Editing a minibinder against a tRNA 2-thiouridine-synthesizing protein

The target was the tRNA 2-thiouridine-synthesizing protein of Pseudoalteromonas ulvae.

Target sequence: MTLHIISKTSQHVPLDKIKPIVSSNDTVLLIADACYDFARYQQINSQQLLLLAPDATARLSTDDLAQLNTITHSQWVELTLTHQQIISW

Starting binder sequence: SPEEALREFLKSAGIRLEGRSAIKTFIHILISSSEEGFEEIVRLLSRKSGIGFPVLRKILREFREAFLEEIRRSQ

Co-folded model of the target and the binder:
């Protein structure tokens, strides 16, 4: 089970390189400017797609946020402790 | 180095962060959190380690400040 952390918009890290590496058991976490591209990153076949709450709140409309799963920094620590591997894109 | 010292401290506390990606991720979380977020991290790790909240907070704050100082000096 791998935690994939994406910090950039898809213009800088193409989805075609990410999709084949992400397993359906994996977690994808969007931080920083990656939050702007949540709709494109939803195409990744992962167990869940999460966004870091302060980054998502700063970048997205209330309507978009209502449909997304956000986490705190403490929850991010928990993910870091429970995943066997971490990949940052 | 503060990164290696943190890794050794967490290991001694029974907190497993395997590999360089995990420790660097934890450092990123630690320095990017608000004061409220930092307090929640300390509470989480206090429960997992059994180290008292005030002791662990002091230790993790010293690490957090060391990492922030490194970033400031590299700018």
């Amino acid at each position: 089970m791998t935690l994939h952390i994406i910090s950039k918009t898809s213009q800088h890290v193409p989805l075609d390189k990410i999709k084949p590496i992400v397993s359906s058991n994996d977690t994808v976490l969007l931080i920083a400017d990656a939050c702007y591209d949540f709709a494109r990153y939803q195409q990744i076949n992962s167990q869940q797609l999460l966004l870091l709450a302060p980054d998502a709140t700063a970048r997205l409309s209330t309507d978009d946020l209502a449909q997304l799963n956000t986490i705190t920094h403490s929850q991010w620590v928990e993910l870091t402790l429970t995943h066997q591997q971490i990949i940052s894109w | 180095s503060p990164e290696e010292a943190l890794r050794e401290f967490l290991k001694s506390a029974g907190i497993r962060l395997e590999g360089r990606s995990a420790i660097k991720t934890f450092i990123h979380i630690l320095i990017s959190s608000s004061e409220e977020g930092f307090e929640e991290i300390v509470r989480l790790l206090s429960r997992k380690s059994g180290i008292g909240f005030p002791v662990l907070r002091k230790i993790l704050r010293e690490f957090r400040e060391a990492f922030l100082e490194e970033i400031r000096r590299s700018q």

Every complex described here was modeled, and every binding outcome was predicted from those models rather than measured.

The first round made the binder edit Ile29Leu, which ranked far lower than the starting design. Ile29, in the second helix, had rested against the target's His73, Trp76 and Val77, whereas the leucine variant could not be placed reliably on the target. Leucine is just as large but branches farther from the backbone, so this site probably depended on shape as well as hydrophobicity.

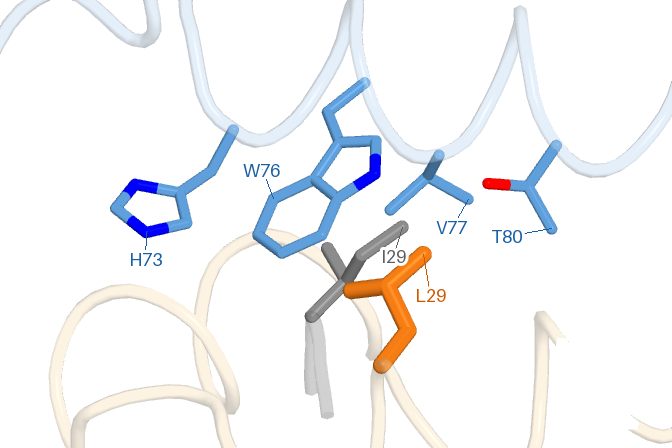
Ile29Leu, with the old side chain in gray, the new one in orange, and target residues His73, Trp76, Val77 and Thr80 in blue. Here and below, any dashes link polar atoms that lie close in one sampled model; the discussion ignores those that don't recur across predictions.

Round two tried Glu40Tyr in the binder's third helix, and the predicted effect was strongly negative. The glutamate had only grazed the target's Thr72 and Ser74, yet tyrosine left the complex without a dependable arrangement. An aromatic ring may have been too bulky there, although such faint contacts did not explain so large a loss.

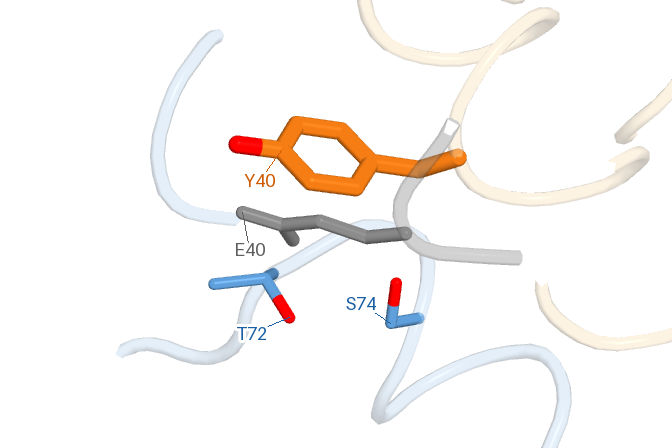
Glu40Tyr beside target residues Thr72 and Ser74.

With Ile41Arg, the design in round three ranked much lower. This third-helix isoleucine had lain against His73, Ser74 and Val77 of the target, and no convincing binding mode remained after the edit. Arginine presumably brought a long, charged side chain into a place suited to compact nonpolar packing.

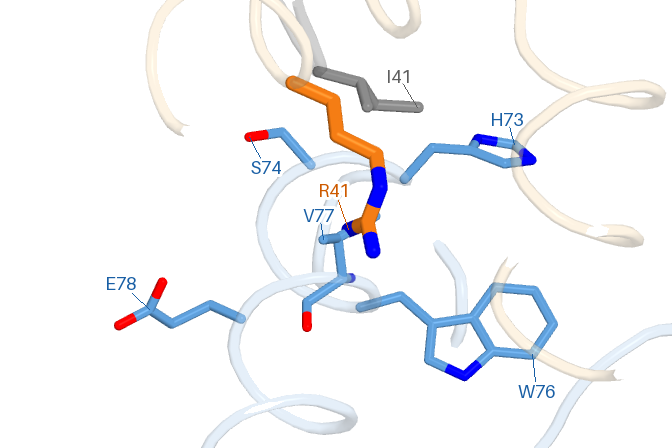
Ile41Arg overlaid on the earlier pose, near target residues His73, Ser74 and Val77.

Round four combined Arg16Lys/Leu44Ile/Leu45Ala, with a large negative predicted effect. In the binder's third helix, Leu44 had covered target Val77 and Leu45 had brushed target Val77 and Leu81, while the loop residue Arg16 just reached that same Leu81. The variant's placement was uncertain. Reshaping one leucine and truncating its neighbor could have loosened the helix's packing, but no single edit could be blamed.

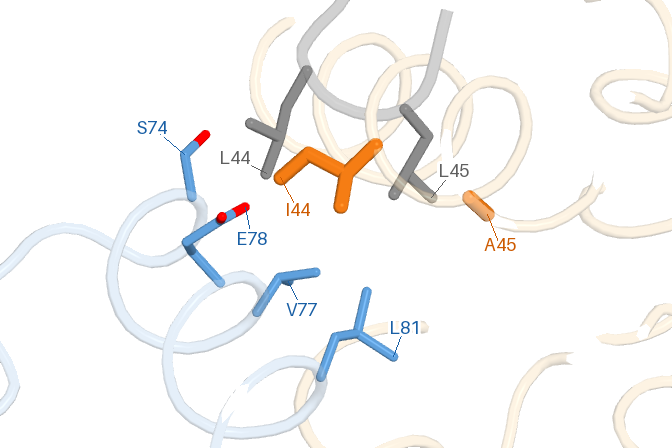
Leu44Ile and Leu45Ala opposite target residues Val77, Glu78 and Leu81.

Leu44Tyr, in round five, ranked lower than the running best. Where leucine had met target Val77, tyrosine also reached Ser74 and Glu78, and binder Ile15 gained contact with target Leu81. However, the binder's Thr25 and His28 lost their packing against target Trp76, and its Ile29 parted from target His73. The larger ring seemed to shift the binder at the expense of its second helix.

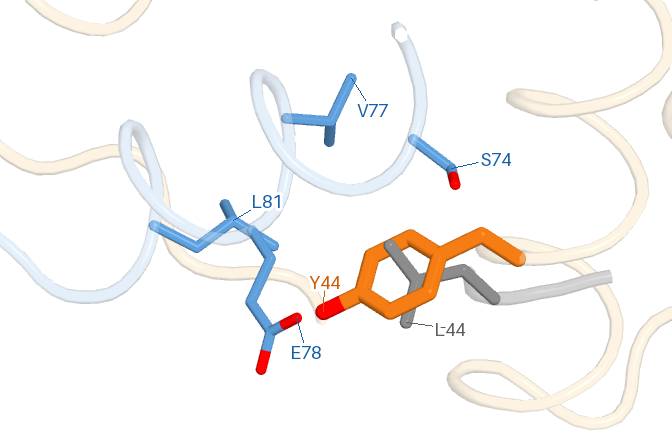
Leu44Tyr with target residues Ser74, Val77, Glu78 and Leu81.

The predicted effect of Ile15Glu/Ser21Tyr/Thr25Val in round six was sharply negative. The loop glutamate lay more fully against target Leu81 than isoleucine had. In the second helix, tyrosine kept little of the serine's contact with target Ile86, and valine retained target Trp76 while exchanging Thr80 for Ile5. Binder Leu44 now met target Glu78, which lost its salt bridge to binder Lys48. That loss, or a charge placed against a nonpolar surface, might have mattered, but the edits were not separated.

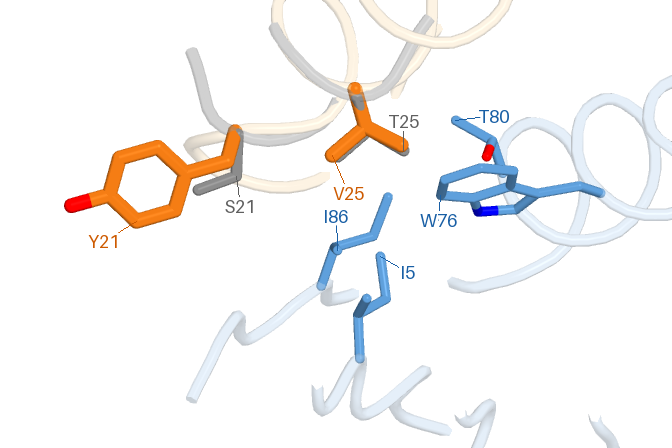
Thr25Val and Ser21Tyr among target residues Ile5, Trp76, Thr80 and Ile86.

Round seven introduced Leu17Asn, and the design ranked far lower. The loop leucine had nestled against target Leu81, which asparagine scarcely reached. Binder Ile15 moved onto that target leucine, while binder Ile41 lost contact with target Ser74. A polar amide was apparently a poor substitute in a hydrophobic contact between two leucines.

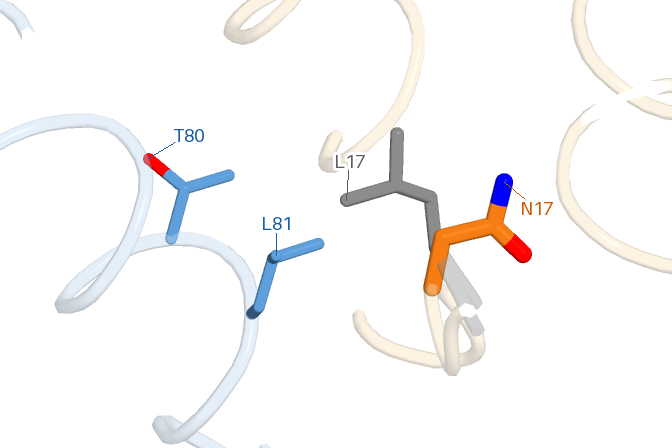
Leu17Asn next to target residues Thr80 and Leu81.

In round eight, Ile15Arg/Ile29Val/Leu45Ala had a strongly negative predicted effect. Binder Ile15 and Leu45 had made only glancing contacts around target Leu81, while binder Ile29 had spanned target His73, Trp76 and Val77. No well-defined complex emerged. All three edits reduced hydrophobic character, which could have weakened either the modeled interface or the binder's own core.

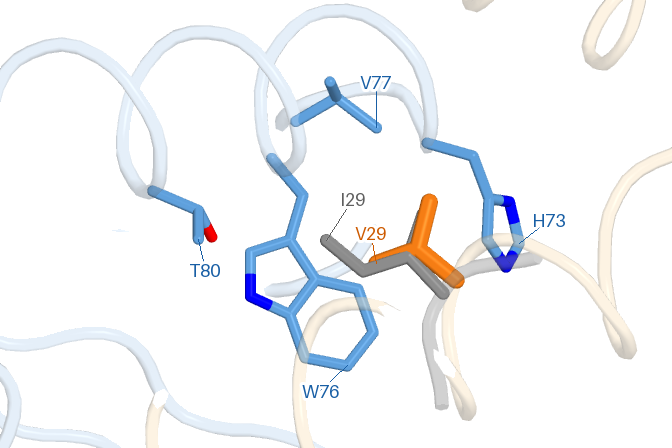
Ile29Val facing target residues His73, Trp76, Val77 and Thr80.

Ser21Val/Ile29Tyr/Ser33Thr followed in round nine and ranked much lower. Binder Ser21 had touched target Ile86, and Ser33, in the loop after the second helix, had touched target His73. The variant had no trustworthy position on the target. Crowding by tyrosine where isoleucine had fitted against target His73, Trp76 and Val77 was plausible, though the two new branched side chains could also have contributed.

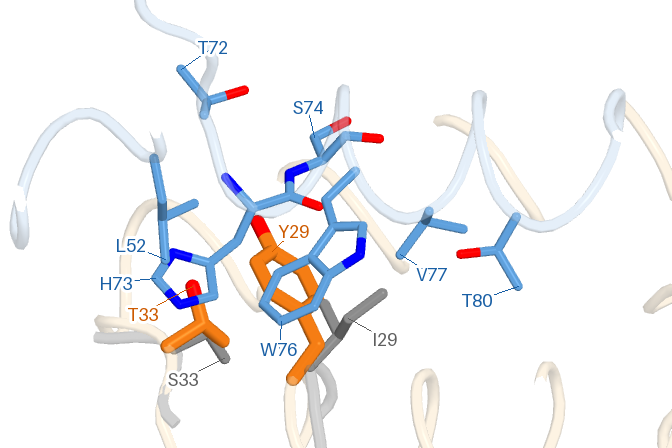
Ile29Tyr and Ser33Thr overlaid on the earlier pose, near target residues Leu52, His73, Trp76 and Val77.

Round ten made the single edit Leu44Ala, and its predicted effect was large and negative. Alanine removed most of the side chain that had covered target Val77, and the binder no longer docked convincingly. Taken with the tyrosine result, this suggested that the position needed enough nonpolar reach to meet the valine, without the bulk of a ring.

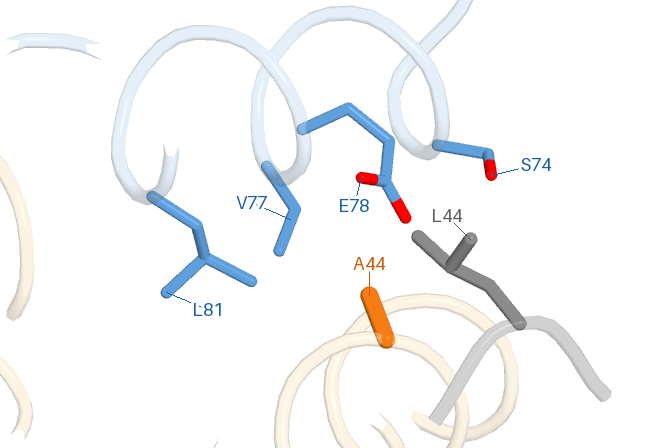
Leu44Ala across from target residues Ser74, Val77, Glu78 and Leu81.

The design carrying Phe26Met/His28Glu/Leu45Arg ranked far lower in round eleven, leaving the starting design as the running best. The rings of binder Phe26 and His28 had leaned on target Val77 and Trp76, respectively, and binder Leu45 had skimmed target Val77 and Leu81. The new complex was too uncertain to interpret. Lost aromatic packing and a charge in nonpolar surroundings were both possible causes.

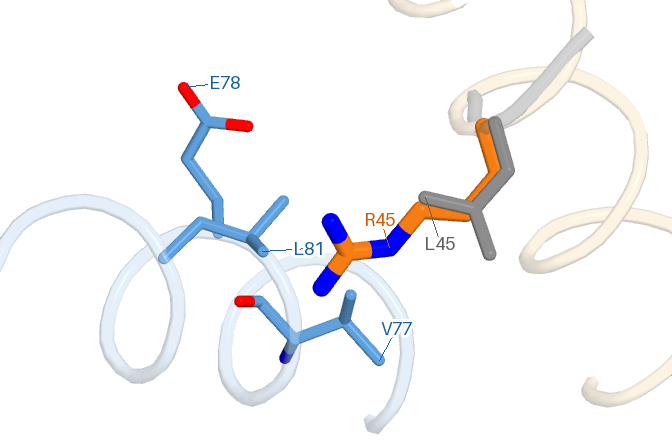
Leu45Arg overlaid on the earlier pose, with target residues Val77, Glu78 and Leu81.

Round twelve tried Gly37Ser, which ranked higher and became the running best. Glycine, in the third helix, had made no lasting contact with the target, whereas serine settled against target His73. Farther away, binder Ser21 gained a hydrogen bond to the backbone of target Ile86. The small side chain probably filled a gap beside the histidine, and replacing a flexible glycine may also have steadied the helix.

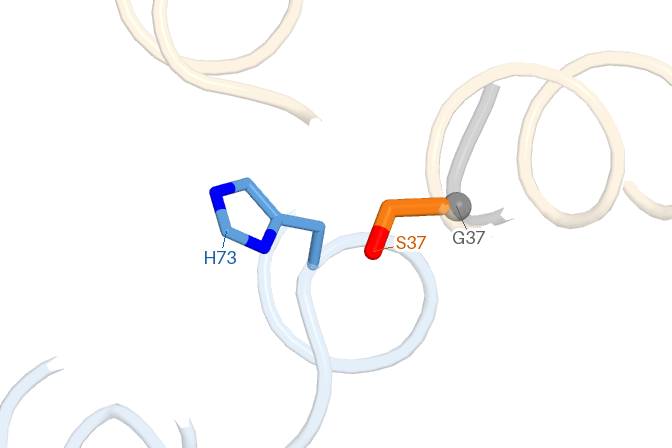
Gly37Ser beside target residue His73.

Adding His28Glu/Ser33Ala/Ile41Val in round thirteen left the ranking about level, and these edits were not kept. Glutamate preserved the contact with target Trp76, and alanine that with target His73. Valine held target His73 and Val77 but gave up Ser74, and a backbone hydrogen bond between binder Ser32 and target His73 disappeared. Tolerance of His28Glu here hinted that the other two edits had caused the loss in round eleven, although the backgrounds differed.

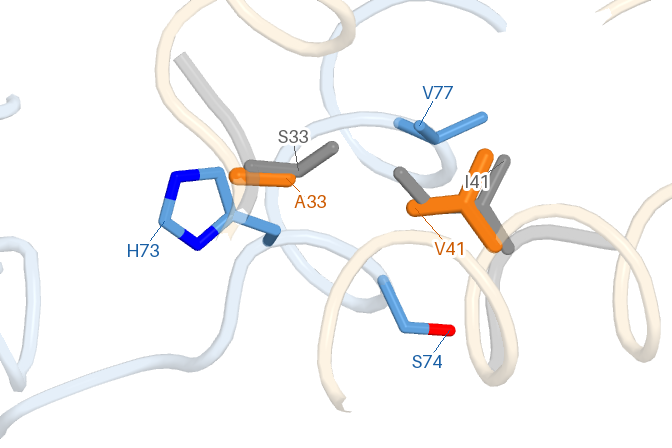
Ile41Val and Ser33Ala with target residues His73, Ser74 and Val77.

For Ser32Asp/Ser33Ala/Glu40Asp, in round fourteen, the predicted effect was positive, and all three edits joined Gly37Ser in the running best. At the end of the second helix, Asp32 kept a hydrogen bond to target His73, though not the serine's additional backbone bond. Binder Ala33 still lay against that histidine, and binder Asp40 only brushed target Ser74. A carboxylate can be a strong partner for histidine, which might have outweighed both the like charge of the target's nearby Asp55 and the loss of binder Ser21's hydrogen bond to target Ile86. The contacts alone did not account for the gain, and no one edit could be credited.

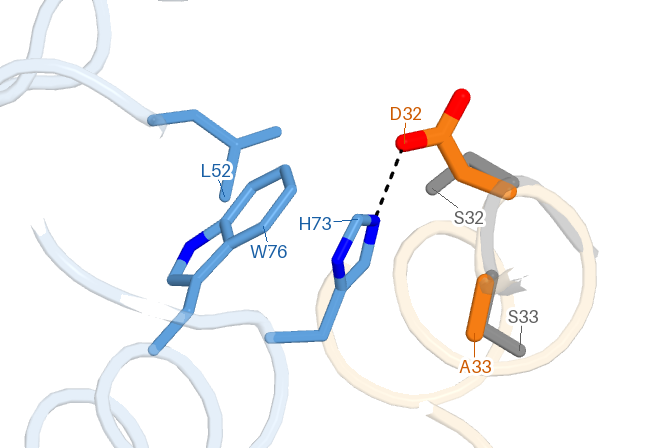
Ser32Asp and Ser33Ala near target residues Leu52, His73 and Trp76.

Round fifteen brought Lys48Tyr, whose predicted effect was roughly neutral, so lysine stayed. This third-helix residue traded a salt bridge with target Glu78 for a hydrogen bond and continued to rest on target Leu81, while binder Leu44 lost touch with target Ser74. Both side chains offer a nonpolar body and a polar tip, which probably let them do similar work.

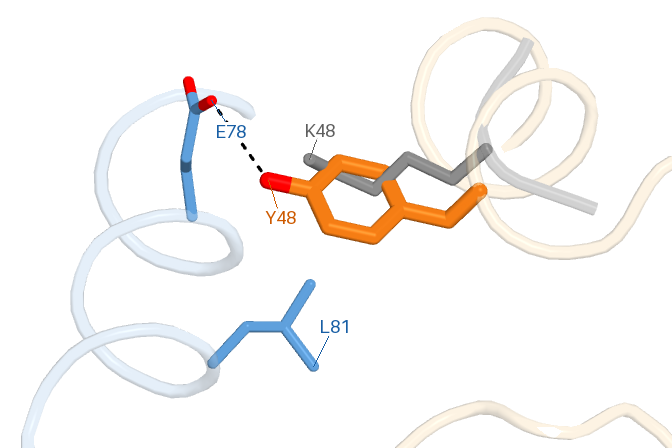
Lys48Tyr alongside target residues Glu78 and Leu81.

Ala22Ser/His28Phe/Ser37Leu ranked far lower than the running best in round sixteen. Binder Ala22 had lightly touched target Thr80 and Ile86, while binder His28 and Ser37 had met target Trp76 and His73, respectively. The variant could not be positioned with confidence. Leucine may have overfilled the space that serine occupied, but the two second-helix edits could not be ruled out.

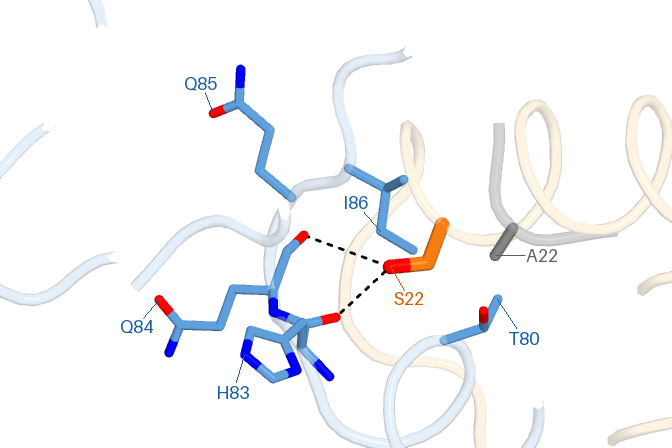
Ala22Ser near target residues Thr80, Gln84 and Ile86.

In round seventeen, Ile41Val on its own ranked about the same as the running best and was not carried forward. Valine stayed against target His73 and Val77, and a backbone hydrogen bond replaced the packing against target Ser74. Backbone hydrogen bonds also appeared between binder Asp40 and target Ser74, and between binder Ser21 and target Ile86. The position seemed able to spare a carbon as long as it remained compact and nonpolar.

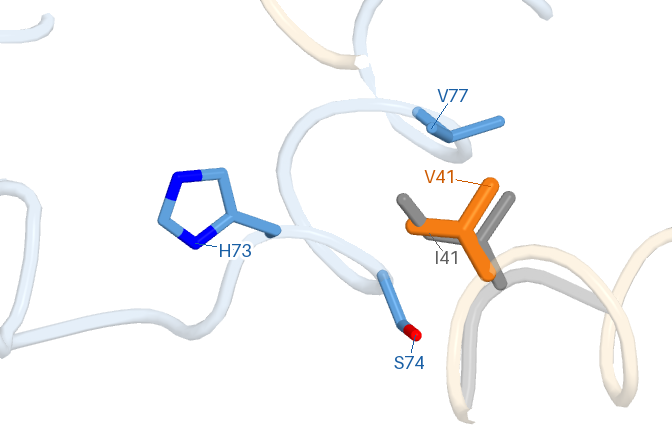
Ile41Val facing target residues His73, Ser74 and Val77.

Round eighteen applied Thr25Asn/Ile29Thr/Asp32His along the second helix, with a heavily negative predicted effect. Binder Thr25 had lain across target Trp76, Thr80 and Ile86, and binder Ile29 across target His73, Trp76 and Val77, while binder Asp32 had hydrogen-bonded to the histidine. No reliable complex remained. Added polarity in the middle of the interface and a changed partner for target His73 could each have played a part.

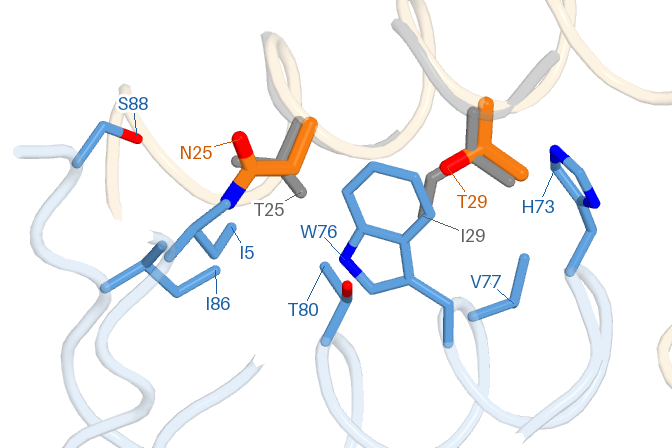
Thr25Asn and Ile29Thr overlaid on the earlier pose, among target residues His73, Trp76, Val77, Thr80 and Ile86.

With Ser21Thr/Ala33Asn/Leu44Ile, the design in round nineteen ranked much lower. Binder Ser21 had contacted target Ile86, binder Ala33 target His73, and binder Leu44 target Ser74 and Val77. Afterward, the binding geometry was unresolved. Leu44Ile had also figured in round four, raising the possibility that branching near the backbone fitted poorly there, but it was never tried alone.

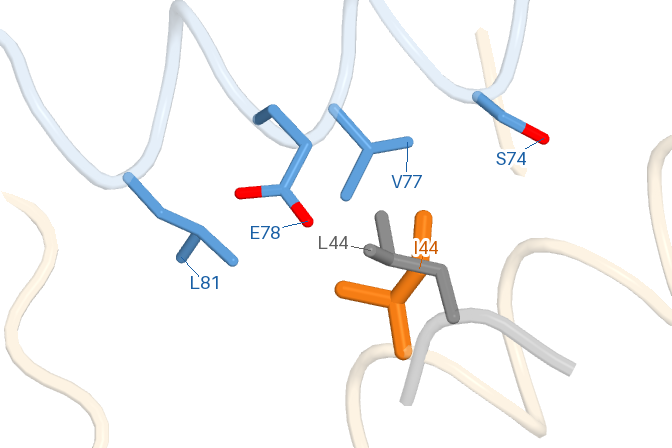
Leu44Ile with target residues Ser74, Val77, Glu78 and Leu81.

The best design overall was that of round fourteen, carrying Ser32Asp/Ser33Ala/Gly37Ser/Glu40Asp. It ranked higher than the starting design, and its interface was predicted with confidence.

Final binder sequence: SPEEALREFLKSAGIRLEGRSAIKTFIHILIDASEESFEDIVRLLSRKSGIGFPVLRKILREFREAFLEEIRRSQ

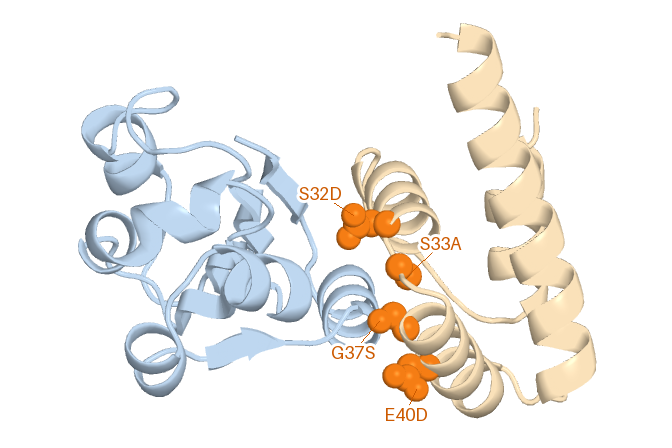
The whole final complex, with the target in pale blue, the binder in pale orange, and side chains that differ from the start as orange spheres.

The predictions favored a binder that laid closely fitted nonpolar side chains along the target helix bearing His73, Trp76, Val77 and Leu81. On the binder, that meant isoleucine at 29, leucine at 17 and 44, and isoleucine or valine at 41. Its Ile15, Ser21, Thr25, Phe26 and His28 extended this surface, although none was edited alone. Around target His73, the favored binder residues were small: serine at 37, and a hydrogen-bonding aspartate at 32 with alanine at 33, a pair that arrived together with aspartate at 40. At binder position 48, either lysine or tyrosine served to span target Glu78 and Leu81.

The predictions disfavored a polar amide at binder position 17, a long charged side chain at 41, tyrosine at 40, and either truncation to alanine or enlargement to tyrosine at 44. Even leucine in place of isoleucine at 29 carried a large predicted cost. The designs that ranked higher left the hydrophobic center intact and made modest changes at its edge, near the target's His73.